Target, a sigma factor-like helix-turn-helix DNA-binding protein from Lentzea (possibly one domain of it): MTTRGTRTPGAGLVADALSALEPEHRVVVVRAFYGGESVTELSAALGLSRAVVKFRLHLGLHAFRKALQENGVMES

Starting nanobody (VHH), numbered sequentially along the chain: EVQLVESGGGLVQTGDSLRLSCAASGSEDDFFQMAWFRQAPGKQRELVARVNVLEPPEYADFAKVRFTISRDTAKQTVYLQMSSLRPEDTAVYYCAVLRSGRYYWGQGTQVTVSS

Co-folded model of the target and the binder:
Amino acid sequence: MTTRGTRTPGAGLVADALSALEPEHRVVVVRAFYGGESVTELSAALGLSRAVVKFRLHLGLHAFRKALQENGVMES
Amino acid sequence: EVQLVESGGGLVQTGDSLRLSCAASGSEDDFFQMAWFRQAPGKQRELVARVNVLEPPEYADFAKVRFTISRDTAKQTVYLQMSSLRPEDTAVYYCAVLRSGRYYWGQGTQVTVSS
């Protein structure tokens, strides 16, 4: 498969990648990157330490990027 | 308190390039989304480009080919490289960061493109 049926990255791919995240990671990713909440605000709102929030953001970002890359990699 | 300082605006001729810079400060926590907006006289402020660490940059249609947004996360700085400038690009360009569901704005930098 070279180019036919290939989608340009966009809202559908972002939504799919977000849906692949575990809920606990998705909530911090969405609220931080799309809602603009800081680590400090998320820590207070979710009752989690700042370290746990940072860890969930790290894992969520990694999983999100992996989901996006897997879509791109399949088009070698 | 969030502070944004834009620089790089000026008077240029049609076809010229210009690089805008914006440094964000005033928060111990990183900003995850930064953007450029512009406002021409008598018009509403409009998105030019937006970037976060999560996904590729988003561009308005008029900017997709001619402008490039980038950021230096370590310095909390966002840039807008503008190429092939046209008189229609004349506007005040505003840097913005998203925090707590709202945008915080800089003072703006004037870009004027003459014929």
């Amino acid at each position: 498969m070279t180019t036919r049926g290939t989608r340009t990255p966009g809202a559908g791919l972002v939504a799919d990648a977000l849906s692949a995240l575990e809920p606990e990671h998705r909530v911090v990713v969405v609220r931080a990157f799309y809602g603009g909440e800081s680590v400090t605000e998320l820590s207070a709102a979710l009752g989690l330490s700042r370290a746990v929030v940072k860890f969930r953001l790290h894992l969520g970002l990694h999983a999100f990027r992996k989901a996006l890359q897997e879509n791109g990699v399949m088009e070698s | 308190e969030v502070q944004l300082v834009e620089s790089g605006g000026g008077l240029v001729q049609t076809g010229d390039s210009l690089r805008l810079s914006c440094a964000a400060s005033g928060s111990e926590d990183d900003f995850f989304q930064m953007a450029w907006f512009r406002q021409a006289p008598g018009k509403q402020r409009e998105l030019v480009a937006r970037v976060n660490v999560l996904e590729p940059p988003e561009y308005a249609d008029f900017a997709k080919v001619r402008f490039t947004i980038s950021r230096d996360t370590a310095k909390q700085t966002v840039y807008l490289q503008m190429s092939s400038l046209r008189p229609e690009d004349t506007a005040v360009y505003y840097c913005a960061v998203l925090r707590s569901g709202r945008y915080y704005w800089g003072q703006g930098t004037q870009v004027t493109v003459s014929s």

The site combines a hydrophobic helical surface, around target Phe33, Tyr34 and Phe64, with a polar stretch from Gly35 to Glu41. The starting binder's CDR2 meets the former, CDR3 follows the latter, and CDR1 reaches both. All structures and binding changes here come from a computational model, and none is measured.

## Candidate 1

The substitutions are p.Phe32Tyr in CDR1 and p.Leu54Ile in CDR2. Binder Phe32 rests against target Ala32, Phe33 and Leu57, and Leu54 against target Val29, Phe33, Tyr34 and Phe64. With this pair, the binder is predicted to hold the target more tightly, and it becomes the running best.

Tyr32 keeps the same partners, while Ile54 trades target Val29 for Leu61. Binder Asn52 gains a hydrogen bond to the target backbone and Arg99 loses one. Neither substitution can be credited alone here.

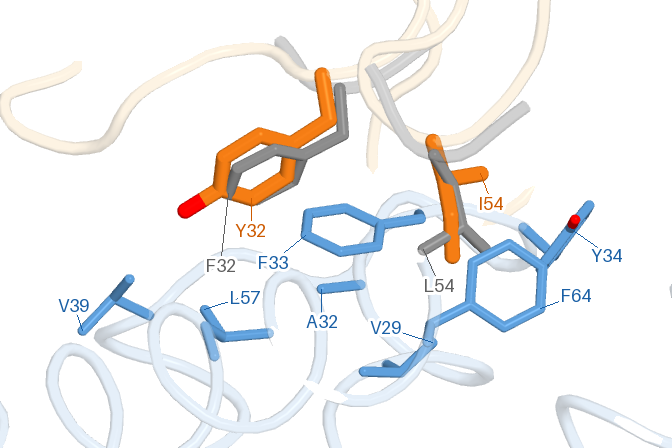
p.Phe32Tyr and p.Leu54Ile near target Ala32, Phe33, Tyr34 and Phe64, with old side chains gray, new ones orange and target residues blue. The close-ups each come from a single predicted structure, whose polar contacts are dashed; the description keeps to bonds found in a majority of the models.

## Candidate 2

p.Gly101Arg replaces a CDR3 glycine that makes a backbone hydrogen bond with target Gly35. In this variant, predicted recognition of the target improves over the running best, so the arginine stays.

Arg101 keeps that bond, packs against Gly35 and forms a salt bridge with target Glu37. Binder Arg99 also recovers its backbone contact. These gains probably outweigh the nearby positive charge of target Arg31.

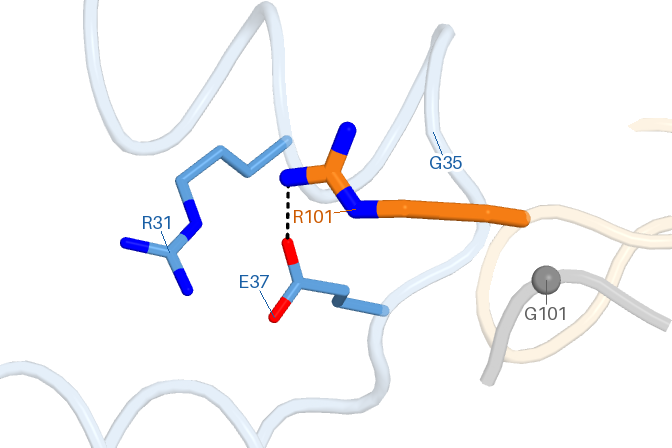
p.Gly101Arg beside target Arg31, Gly35 and Glu37.

## Candidate 3

p.Tyr32Phe removes the hydroxyl from a ring lying against target Ala32 and Phe33. Set against the running best, the variant is a weaker predicted binder and is dropped.

Phenylalanine touches the same residues, so the contacts do not explain the preference for tyrosine.

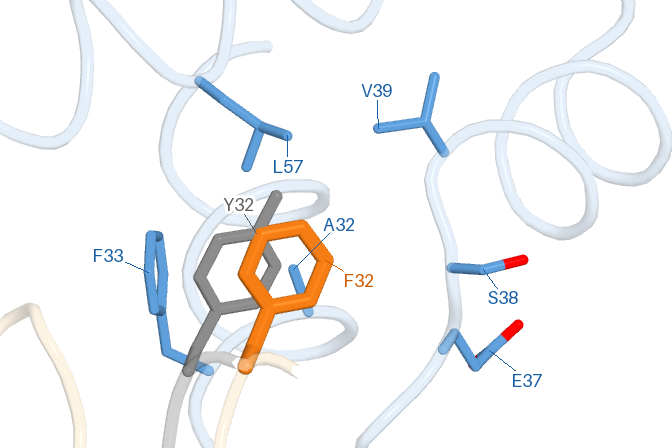
p.Tyr32Phe near target Ala32, Phe33 and Leu57.

## Candidate 4

p.Tyr32Phe returns with p.Asn52Ile and p.Val53Gly. Binder Tyr32 contacts target Ala32 and Phe33, Asn52 hydrogen-bonds to the Phe33 backbone, and Val53 touches Phe33 and bonds through its backbone to target Arg65. Checked in silico, this looks like an upgrade, and all three carry forward.

Ile52 now covers target Phe33 and Tyr34, while Gly53 only grazes Phe33. Binder Ile54 leaves those rings and picks up target Arg65 and Leu68. Binder Gln33 bonds to the target Phe33 backbone, and Asp29 loses its bond to target Ser38. Since p.Tyr32Phe alone is unfavorable, the CDR2 pair probably supplies the gain by spreading hydrophobic contact more widely.

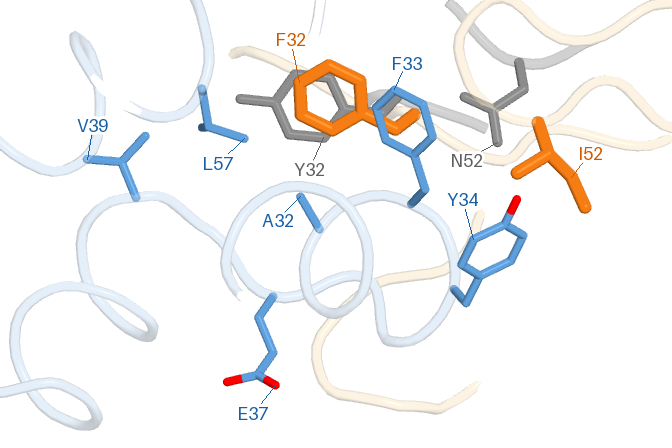
p.Tyr32Phe and p.Asn52Ile near target Ala32, Phe33 and Tyr34.

## Candidate 5

p.Phe32Gln replaces the ring against target Ala32 and Phe33. p.Glu55Ser shortens a side chain that hydrogen-bonds to target Tyr34 and lies against it and Phe64. This candidate is predicted to bind far more loosely and is discarded.

No reliable pose emerges. Both substitutions plausibly give up packing against the aromatic surface.

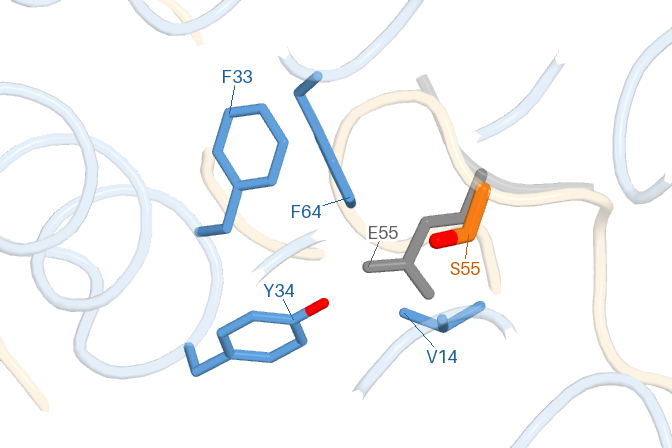
p.Glu55Ser overlaid on the earlier pose, near target Phe33, Tyr34 and Phe64.

## Candidate 6

This candidate combines p.Asp30Glu, p.Gln33Tyr and p.Glu55Ile. Binder Asp30 has no lasting contact, Gln33 bonds to the target Phe33 backbone, and Glu55 engages target Tyr34 and Phe64. Predicted recognition is about equal to that of the running best, which stays in place.

Glu30 remains uninvolved, Tyr33 only brushes target Phe33, and Ile55 meets target Val14, Phe33 and Phe64. The pose shifts, and binder Glu28 loses its salt bridge to target Arg50. New packing may offset the lost polar contacts.

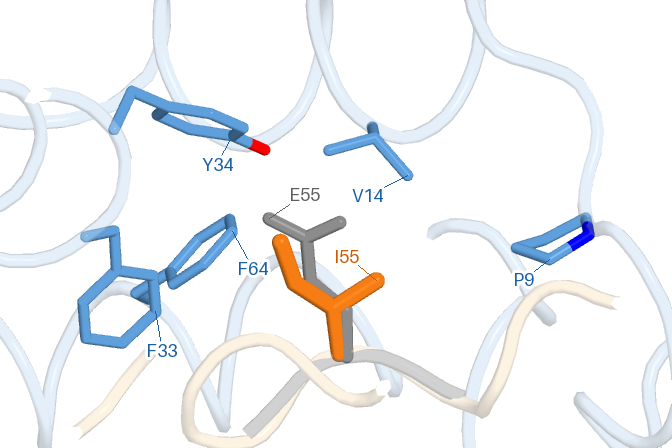
p.Glu55Ile among target Val14, Phe33, Tyr34 and Phe64.

## Candidate 7

p.Gln33Tyr alone replaces the amide bonded to the target Phe33 backbone. Against the running best, this is a weaker predicted binder and is not kept.

The ring makes only marginal contact, apparently a poor exchange for the hydrogen bond. The other substitutions in candidate 6 probably compensate for this cost.

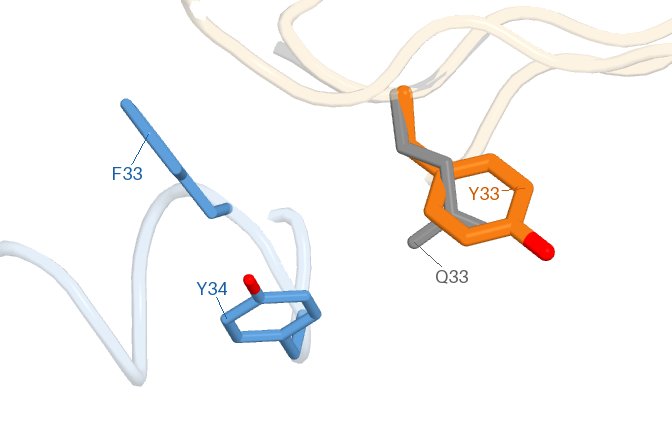
p.Gln33Tyr beside target Phe33 and Tyr34.

## Candidate 8

p.Gly53Leu adds a side chain where the binder only grazes target Phe33. In silico, it looks like a major downgrade, so glycine stays.

The model finds no convincing pose. Leucine may crowd the interface or disfavor a loop shape that glycine permits.

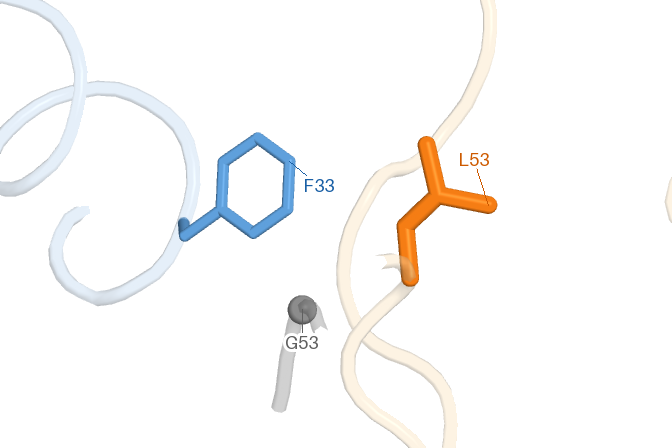
p.Gly53Leu beside target Phe33.

## Candidate 9

p.Ser100Gly alters a CDR3 serine that hydrogen-bonds to target Glu41 and, backbone to backbone, to Gly36. The variant is expected to bind far more loosely and is set aside.

The backbone bond survives, but the Glu41 bond goes, the pose shifts, and binder Glu28 loses target Arg50. The hydroxyl seems to help position the whole binder.

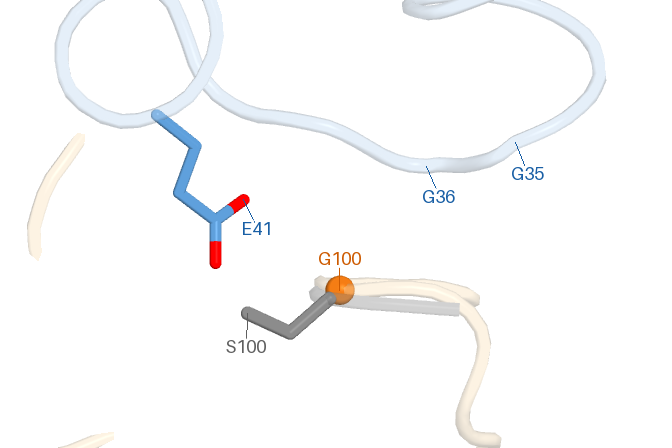
p.Ser100Gly near target Gly35, Gly36 and Glu41.

## Candidate 10

p.Ile54Leu changes the residue against target Phe64, Arg65 and Leu68, and p.Leu98Phe enlarges the one over target Tyr34, Gly35 and Gly36. Modelled recognition is far poorer than in the running best, and neither is kept.

The pose is uncertain. Both sites stay hydrophobic, so shape may matter, though either substitution could be responsible.

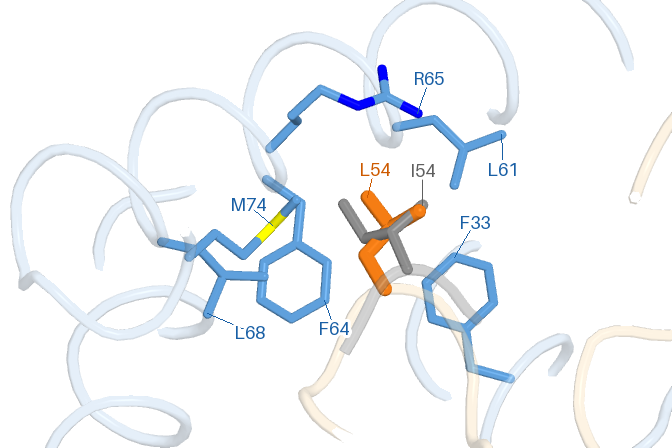
p.Ile54Leu near target Phe64, Arg65 and Leu68.

## Candidate 11

p.Ser100Ile puts a branched hydrocarbon in place of the serine bonded to target Gly36 and Glu41. This is a much weaker predicted binder than the running best and is dropped.

There is no dependable pose. Like glycine, isoleucine cannot offer Glu41 a side-chain hydrogen bond, which suggests a shared cause.

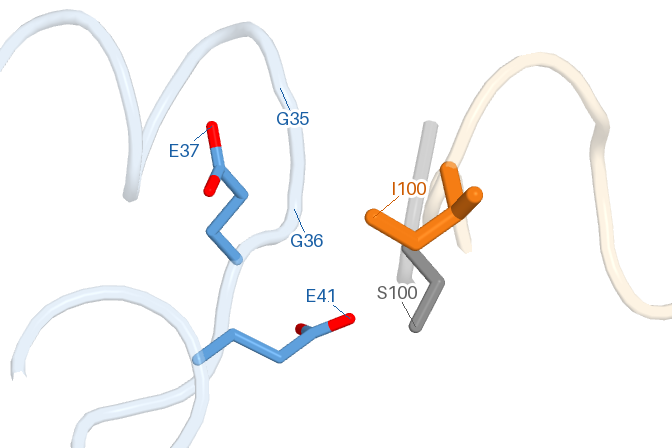
p.Ser100Ile overlaid on the earlier pose, near target Gly36 and Glu41.

## Candidate 12

The substitutions are p.Glu28Thr, p.Ile52Gln and p.Arg99Thr. Binder Glu28 bonds to target Thr40 and Arg50, Ile52 covers target Phe33 and Tyr34, and Arg99 bonds to the target Gly36 backbone and touches Ser38. Computationally, this looks like a steep downgrade, and none carries forward.

The binder cannot be placed reliably. Losing a salt bridge and hydrophobic cover together may be the reason.

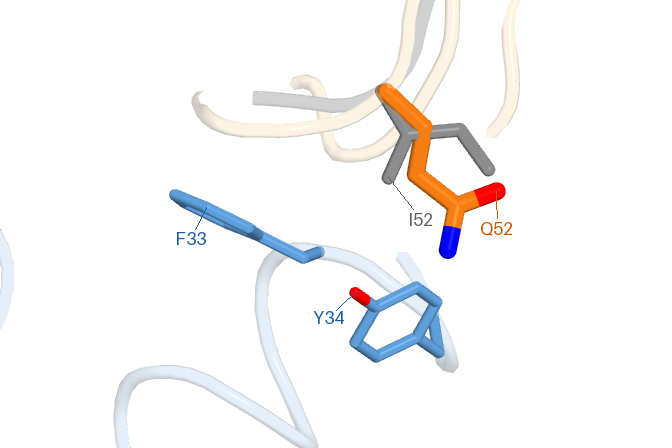
p.Ile52Gln overlaid on the earlier pose, beside target Phe33 and Tyr34.

## Candidate 13

p.Glu28Asp shortens the partner of target Thr40 and Arg50, p.Gly53Val adds bulk near target Phe33, and p.Arg99Pro replaces the contact with target Gly36 and Ser38. Predicted binding is far looser, and the running best stands.

No pose is trustworthy. Shorter reach, crowding or proline's rigid backbone could each contribute.

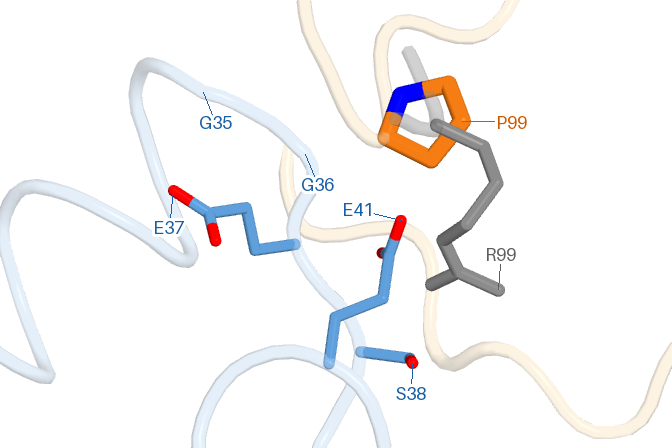
p.Arg99Pro overlaid on the earlier pose, near target Gly36 and Ser38.

## Candidate 14

p.Phe32Arg, p.Ile54Ala and p.Ser100Pro alter the contacts with target Ala32 and Phe33, with Phe64, Arg65 and Leu68, and with Gly36 and Glu41, respectively. Computed recognition falls far below that of the running best, so all are discarded.

The pose is unresolved. Losing the serine hydroxyl might suffice, but two hydrophobic contacts change as well.

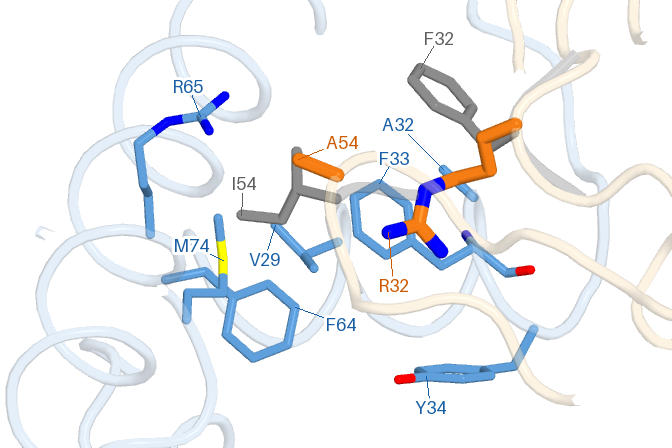
p.Ile54Ala and p.Phe32Arg overlaid on the earlier pose, near target Ala32, Phe33 and Phe64.

## Candidate 15

This candidate carries p.Glu28Asn, p.Gln33Phe and p.Arg101Ser. The original residues bond to target Thr40 and Arg50, the Phe33 backbone, and Gly35 and Glu37, respectively. It is a far weaker predicted binder than the running best and goes no further.

No credible pose appears, perhaps because the side chains behind both salt bridges and a hydrogen bond disappear at once.

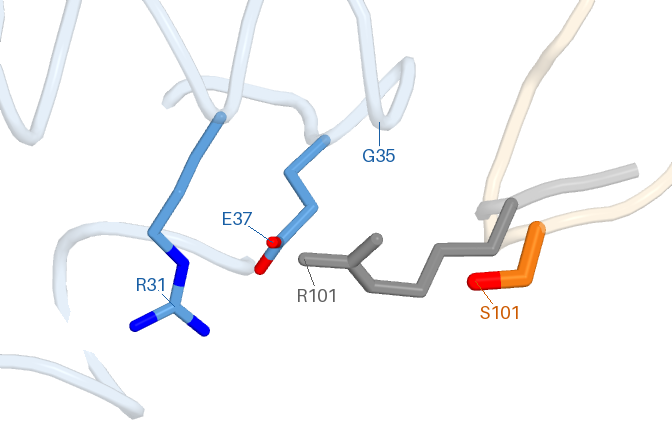
p.Arg101Ser overlaid on the earlier pose, near target Arg31, Gly35 and Glu37.

## Candidate 16

p.Phe32Pro replaces the ring on target Ala32 and Phe33, and p.Gly53Thr the glycine skimming Phe33. In the model, this looks like a large downgrade, and neither is retained.

Pro32 keeps both partners and adds target Gly36, while Thr53 presses against Phe33. Binder Ile52 loses that ring, and Ile54 returns to target Phe33 and Tyr34, leaving Arg65 and Leu68. This largely reverses the repacking in candidate 4, which may explain the loss.

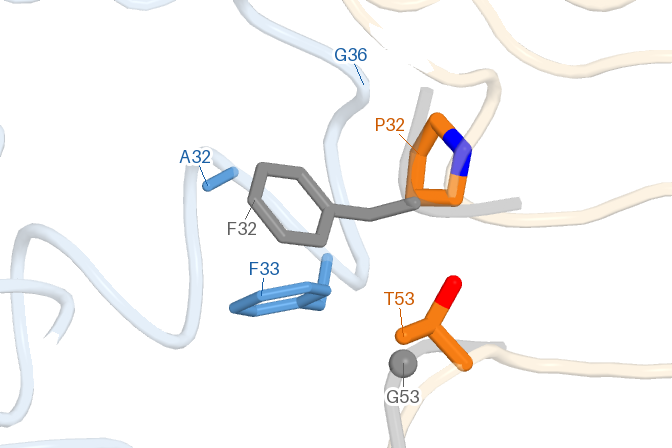
p.Phe32Pro and p.Gly53Thr near target Ala32, Phe33 and Gly36.

## Candidate 17

p.Phe32Asp puts a charge against target Ala32 and Phe33, p.Gly53Ala adds a methyl near Phe33, and p.Arg99Ile replaces the partner of target Gly36 and Ser38. The variant is predicted to bind much more loosely and is passed over.

Its placement is uncertain. A carboxylate probably suits the hydrophobic patch poorly, but its effect is not isolated.

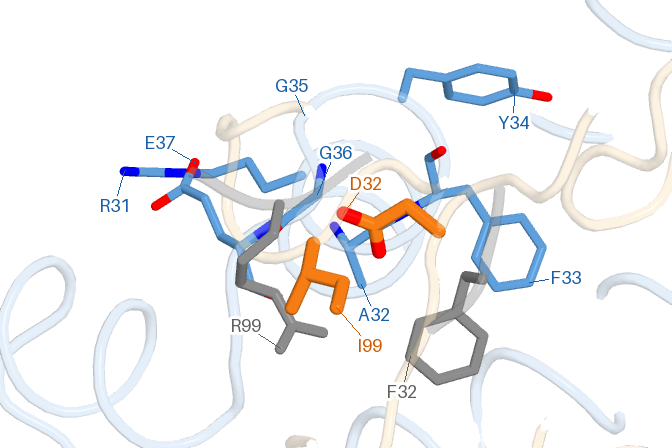
p.Phe32Asp and p.Arg99Ile overlaid on the earlier pose, near target Ala32, Phe33 and Gly36.

## Candidate 18

p.Phe32Gly, p.Leu98Met and p.Ser100Asp change the contacts with target Ala32 and Phe33, with Tyr34 through Gly36, and with Gly36 and Glu41, respectively. Predicted recognition is far poorer, leaving the running best unchanged.

No firm pose is found. Glycine removes the ring's packing, and aspartate may repel target Glu41.

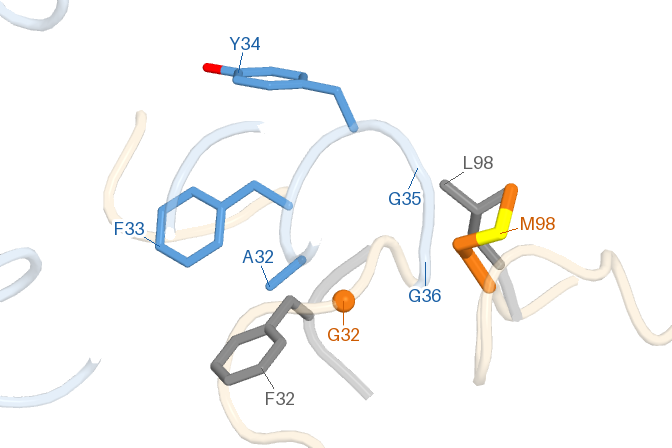
p.Leu98Met and p.Phe32Gly overlaid on the earlier pose, near target Ala32 through Gly36.

## What the predictions favor

The best design is candidate 4: EVQLVESGGGLVQTGDSLRLSCAASGSEDDFFQMAWFRQAPGKQRELVARVIGIEPPEYADFAKVRFTISRDTAKQTVYLQMSSLRPEDTAVYYCAVLRSRRYYWGQGTQVTVSS

It differs from the start by p.Asn52Ile, p.Val53Gly, p.Leu54Ile and p.Gly101Arg. It is predicted to bind far better, with a confidently modelled interface.

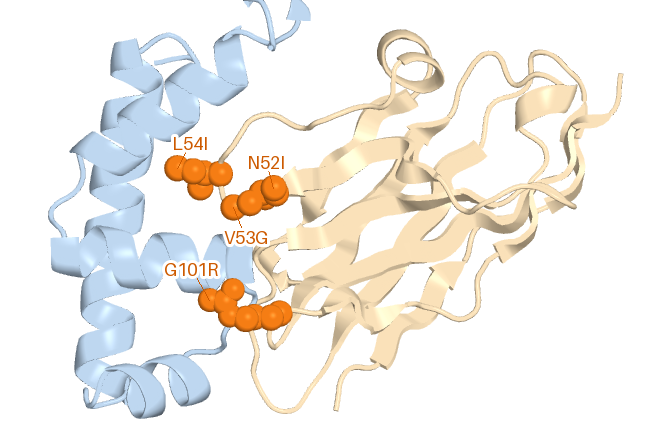
The final complex, with the target pale blue, the binder pale orange and side chains that differ from the start as orange spheres.

On the hydrophobic surface, the predictions favor an aromatic at binder position 32, Ile52 over target Phe33 and Tyr34, and Ile54 against target Phe64, Arg65 and Leu68, with Gly53 between the isoleucines. Tyrosine beats phenylalanine at 32 in the only direct comparison but is untested with the final CDR2. Binder Glu55 bonds to target Tyr34, though isoleucine there may be tolerated.

Along the polar stretch, they favor CDR3 backbone bonds to target Gly35 and Gly36, a hydroxyl at binder position 100 for target Glu41, and arginine at 101 for target Glu37. Binder Gln33 supplies a further bond to the target backbone. Binder Glu28, paired with target Arg50, and Leu98 and Arg99 look worth keeping, although they are only ever changed in combination.

The clearest things to avoid are bulk at binder position 53, loss of the Ser100 hydroxyl and a ring in place of Gln33. Every candidate with a nonaromatic residue at 32 also fares poorly, though always alongside other substitutions.